The target is the mitochondrial NADPH-dependent 3-demethoxyubiquinone 3-hydroxylase, an enzyme of coenzyme Q biosynthesis.

Target sequence: MSGAGAIAAASVGCLRTGVPRPFSAYGRGLIIRCHSTGMTLDNINRAAVDQIIRVDHAGEYGANRIYAGQMAVLGRTSVGPVIQKMWDQEKNHLKKFNELMVAFRVRPTVLMPLWNVAGFALGAGTALLGKEGAMACTVAVEESIAHHYNNQIRMLMEEDAEKYEELLQVIKQFRDEELEHHDTGLEHDAELAPAYTLLKRLIQAGCSAAIYLSERF

The starting design is a helical minibinder of 92 residues: ADLEFVIVTLGYAAIVEMYGYLKAYGPHPLLMKLIKLFIRIFDKSGDKVYARIEKKRDSTKSKKKRKMYEAELKILKFEQRVVKEIKKDLGL

The site is a mostly hydrophobic stretch of the target, running from loop residues P108, T109 and V110 into a helix that presents P113, L114, N116 and V117, with the C-terminal F217 alongside. The binder's first helix lies along it: L10 meets target V117, E17 rests against P113 and N116, M18 against P113, and Y25 against P108. Binder Y21 hydrogen bonds to the backbone of target P108 while nestling among P108, T109, V110 and P113. Beyond that helix, binder H28, L30 and F38 touch target V110, F217 and L114, respectively.

All structures and outcomes here come from computation, not experiment. Each variant is made from the best design so far, the reference, and compared with it.

## Variant 1: Y21W+L30V

Relative to the starting design, Y21W+L30V makes the predicted interaction much weaker. Binder Y21 hydrogen bonds to the target's P108 backbone, and L30, in helix 2, leans on target F217. Tryptophan is bulkier than tyrosine and lacks its hydroxyl, while valine has less reach than leucine. Either could be costly, but the variant has no reliable pose to inspect.

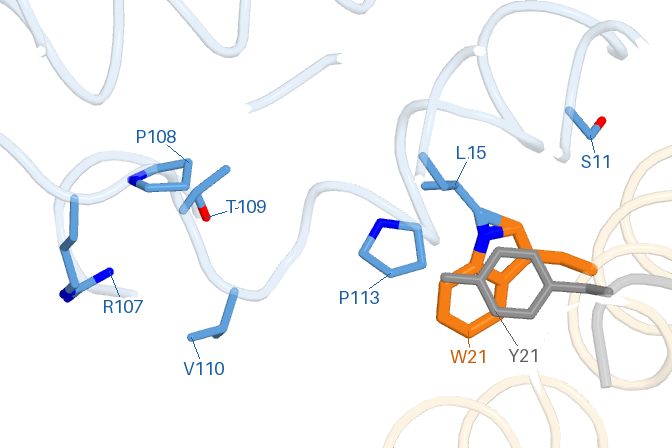
Y21W near target P108, T109, V110 and P113, with the old side chain gray, the new one orange and target residues blue. Each close-up shows one of several predicted models, with close polar atoms joined by dashes; the text goes by what most predictions agree on, which may be fewer bonds.

## Variant 2: E17Y+Y25R

With E17Y+Y25R, predicted affinity is greatly diminished. Both positions lie in helix 1, where E17 contacts target P113 and N116 and Y25 covers target P108. Aromatic rings pack well against proline, so arginine may be a poor substitute at 25, and tyrosine may not fit at 17. The binder cannot be placed confidently, and the two effects cannot be separated.

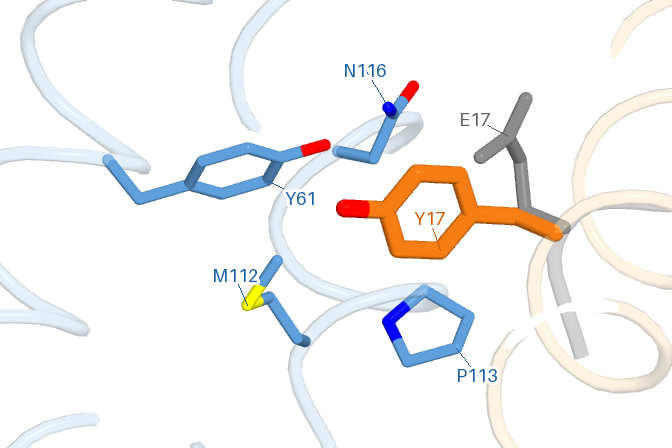
E17Y near target M112, P113 and N116, with the variant laid onto the earlier design's pose.

## Variant 3: D2S+V6A

The D2S+V6A variant's modelled grip is tighter than before. Neither binder position 2, in the N-terminal loop, nor 6, in helix 1, keeps a steady contact with the target before or after. The pose shifts as a charge is removed and a side chain trimmed, but the contacts do not explain the gain. Both mutations carry forward in the new reference.

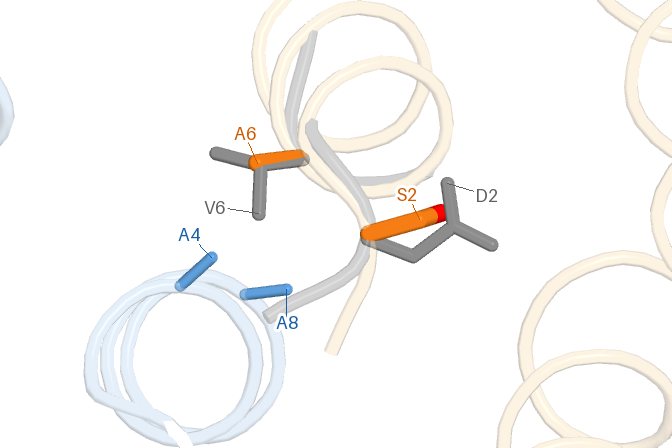
V6A and D2S with target A4 and A8, the old binder laid onto the new pose.

## Variant 4: E17V

E17V makes the computed interaction much weaker than the reference's, and no dependable pose remains. This single mutation isolates the binder glutamate that lies against target P113 and N116. Its methylenes can rest on proline while its polar tip suits the neighbouring asparagine. A short, branched, nonpolar valine probably cannot do both.

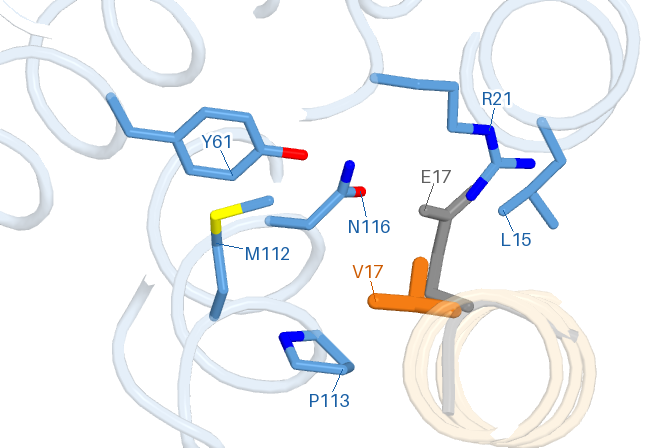
E17V near target M112, P113 and N116, with the variant superposed on the earlier pose.

## Variant 5: G20K+A71I

Predicted affinity improves with G20K+A71I, which becomes the reference. Binder positions 20, in helix 1, and 71, in helix 3, have no persistent target contact in either design, although the pose shifts. Replacing glycine may steady the helix that carries most of the interface, but that is an inference, and the isoleucine could matter as much.

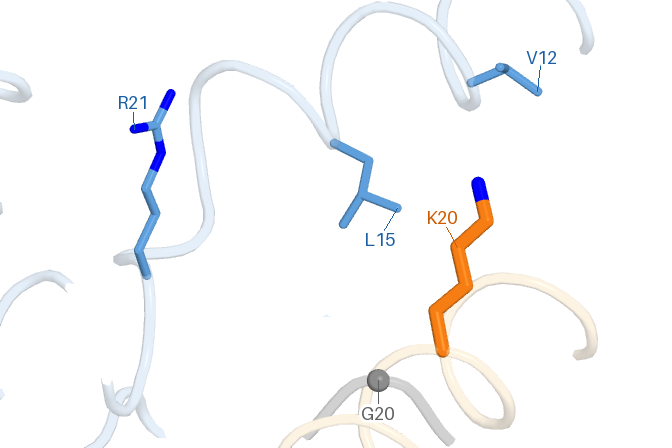
G20K with target V12, L15 and R21.

## Variant 6: K20M+L30Y

The K20M+L30Y variant is predicted to hold the target far more loosely. Binder K20 has no steady partner on the target, whereas L30 sits against target F217. A larger, hydroxyl-bearing ring might disrupt that nonpolar contact. However, the variant gives no trustworthy pose, and losing the newly acquired lysine may also contribute.

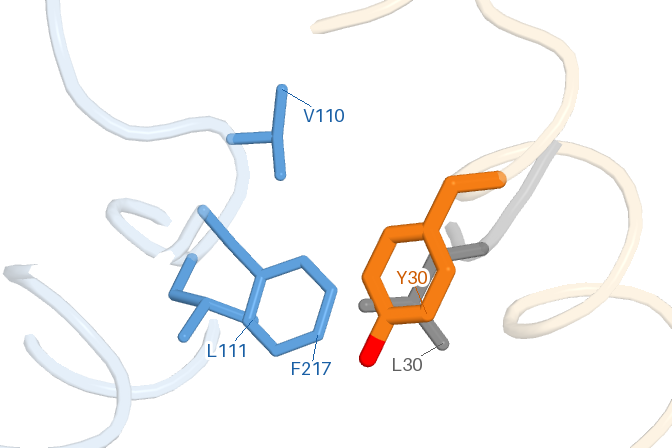
L30Y beside target V110, L111 and F217.

## Variant 7: A14F+E17S

A14F+E17S greatly weakens the modelled interaction. In the reference, binder A14 in helix 1 touches target V117, and phenylalanine there reaches target L114 as well. Serine at 17 keeps the contact with target P113 and forms a hydrogen bond to N116. These contacts look attractive, but they belong to a different pose, which suggests that they come at the expense of the overall fit.

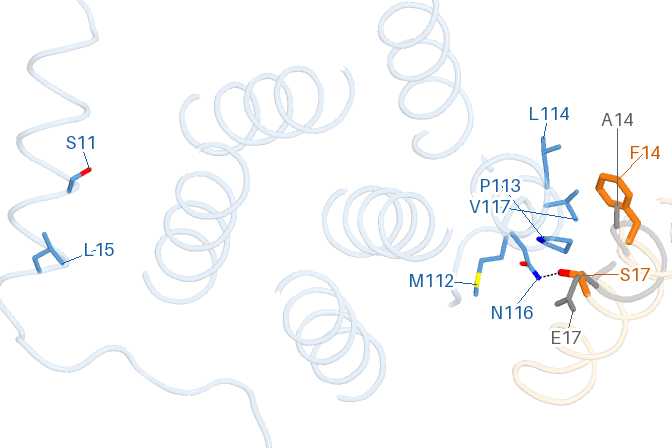
E17S and A14F with target P113, L114, N116 and V117.

## Variant 8: A13M+A14W

For A13M+A14W, computed affinity falls far below the reference's. Binder A13 only grazes target V117, while methionine packs against it. Tryptophan at 14 spreads from target V117 to L114 and A118, and hydrogen bonds to the L114 backbone. The added contacts do not explain the loss, but the pose shifts. Both large aromatics tried at 14 may displace helix 1, though neither is tested alone.

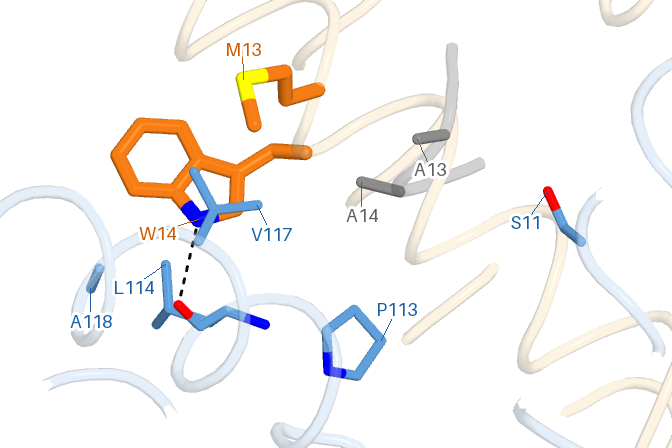
A14W and A13M with target L114, V117 and A118.

## Variant 9: E17Y+Y21R

The expected grip of E17Y+Y21R is much looser than the reference's, with no well-defined binding mode. This variant replaces two binder residues that converge on target P113. Arginine can donate hydrogen bonds, but its flexible, charged chain probably cannot reproduce the way the Y21 ring fits against target P108, T109 and V110. Losing E17 could also be enough on its own.

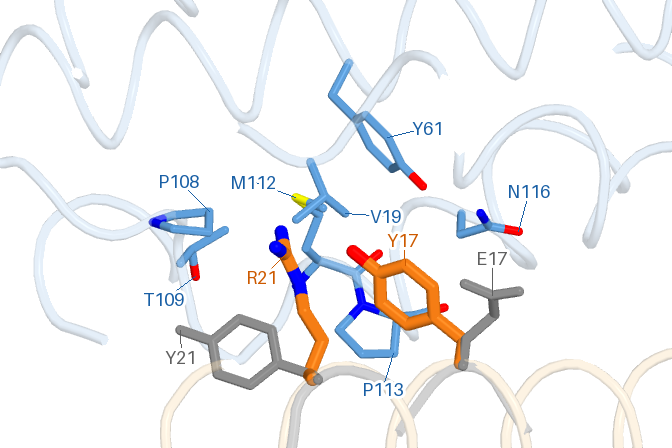
Y21R and E17Y near target P108, T109, P113 and N116, with the variant laid onto the earlier pose.

## Variant 10: E17K

Relative to the reference, E17K makes the predicted interaction far weaker. Lysine has methylenes that could in principle lie on target P113 as glutamate's do, yet the binder finds no convincing position. A long aliphatic stem thus seems insufficient, and the charge or shape of the tip near target N116 probably matters too.

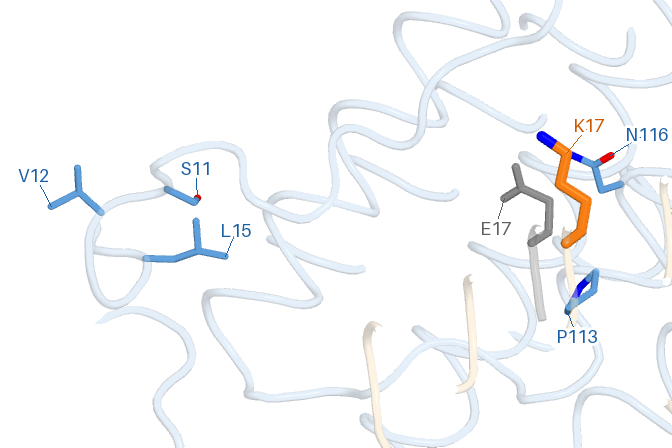
E17K with target P113 and N116, along with S11, V12 and L15.

## Variant 11: F5W+L31D

Modelled affinity drops sharply with F5W+L31D. Binder F5, early in helix 1, makes no lasting target contact, and L31, in helix 2, only brushes target V110. Aspartate would bring a charge near that nonpolar residue and is a poor helix former, making it the likelier culprit. Without a reliable pose or a single mutation, this remains a guess.

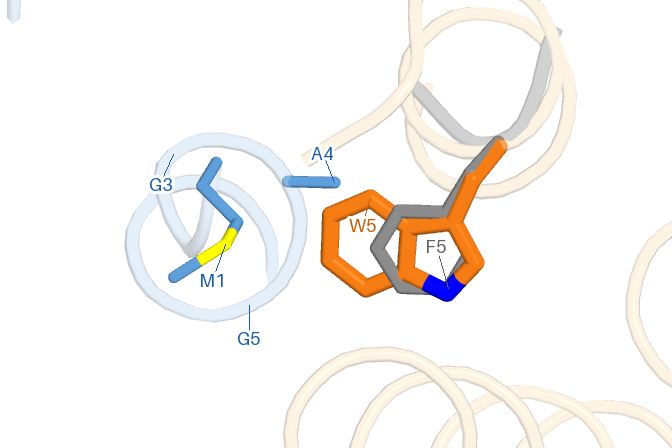
F5W near target M1, G3, A4 and G5, with the variant superposed on the earlier pose.

## Variant 12: K36Y

The K36Y variant is predicted to grip more tightly, and it becomes the reference. The gain belongs to this one mutation in binder helix 2, yet neither lysine nor tyrosine steadily touches the target. The pose shifts, so the effect is presumably indirect, perhaps through how the binder's helices settle together.

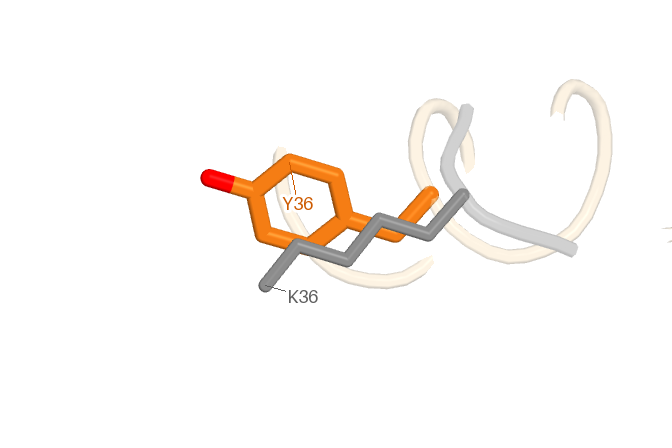
K36Y, with no target residue close enough to be drawn.

## Variant 13: E17W+L30I

E17W+L30I leaves the computed interaction much weaker and the binder's placement uncertain. A bulky indole replaces the glutamate against target P113 and N116, and isoleucine moves the branch point of the side chain facing target F217. Given the single mutations at 17, tryptophan could account for the loss, so this says little about isoleucine at 30.

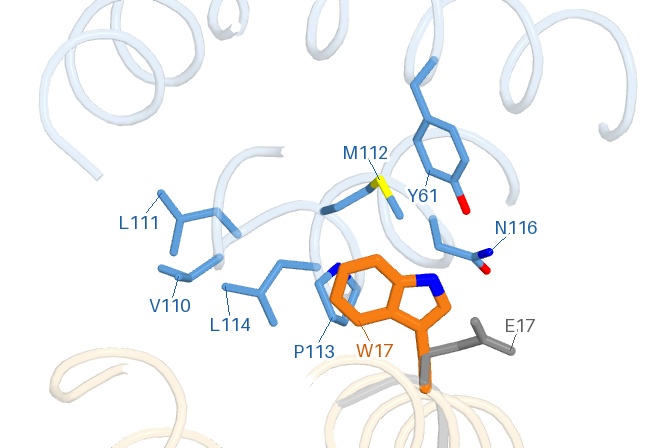
E17W near target M112, P113 and N116, with the variant laid onto the earlier pose.

## Variant 14: H28L

Predicted affinity is greatly reduced by H28L. Binder H28 sits in the loop between helices 1 and 2 and rests on target V110. Leucine would seem a natural partner for valine, but the variant yields no credible pose. The flat, polar imidazole may fit this spot better or help shape the binder's loop.

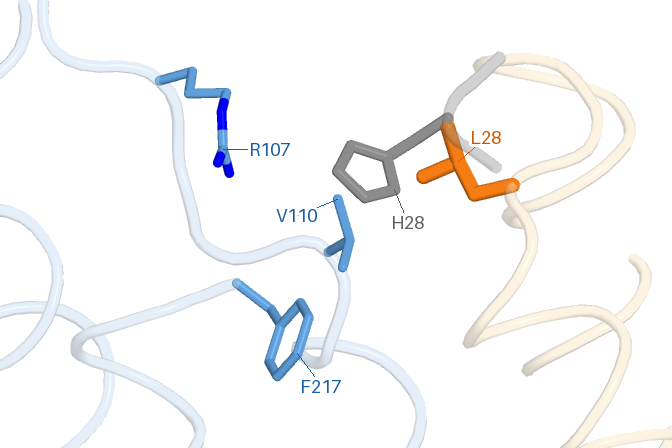
H28L beside target R107, V110 and F217.

## Variant 15: E17D+L31F

The E17D+L31F variant's modelled hold is far looser than the reference's, and its pose cannot be trusted. Aspartate keeps the charge of binder E17 but is a methylene shorter, so it may fall short of target P113 and N116. Phenylalanine also adds bulk where L31 lightly touches target V110, so the case for length at 17 is only suggestive.

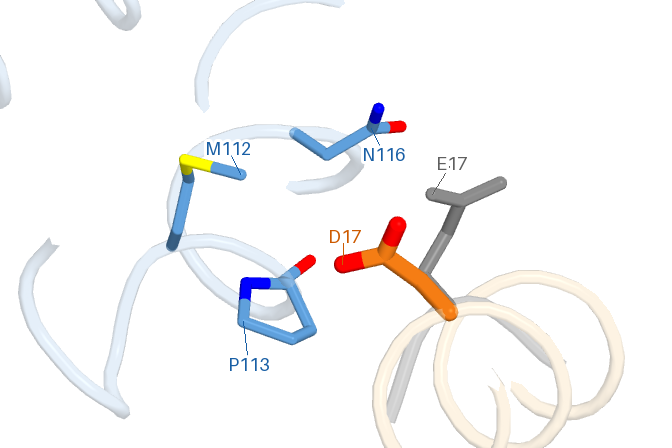
E17D near target M112, P113 and N116, with the variant superposed on the earlier pose.

## What the target wants

The best design is variant 12, which carries D2S+V6A+G20K+K36Y+A71I and is predicted to bind far better than the start.

Final sequence: ASLEFAIVTLGYAAIVEMYKYLKAYGPHPLLMKLIYLFIRIFDKSGDKVYARIEKKRDSTKSKKKRKMYEIELKILKFEQRVVKEIKKDLGL

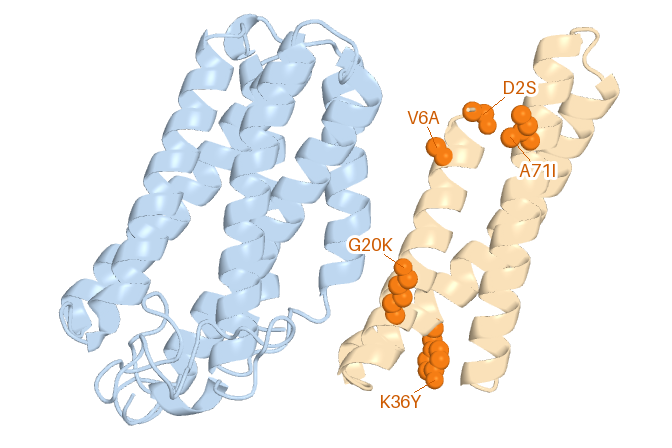
The final complex, with the target pale blue, the binder pale orange and side chains that differ from the start as orange spheres.

The final interface is confidently modelled, yet none of the retained mutations makes a steady target contact. The starting contacts largely persist, with binder A14 instead of L10 now lying against target V117.

The predictions favor keeping glutamate at binder position 17, against target P113 and N116, and histidine at 28, against target V110. Single mutations support both. Paired mutations suggest, less firmly, a small residue at 14, a tyrosine at 21 that packs and hydrogen bonds at target P108, an aromatic ring at 25 over the same proline, and leucine at 30 beside target F217. Binder M18 and F38 supply hydrophobic contacts to target P113 and L114, though no alternatives are tested.

The predictions argue against replacing E17, adding bulk around 13 and 14, or putting a charge at 31, and extra contacts alone are no sign of a better design. They favor preserving the contact face and looking for gains at positions outside it.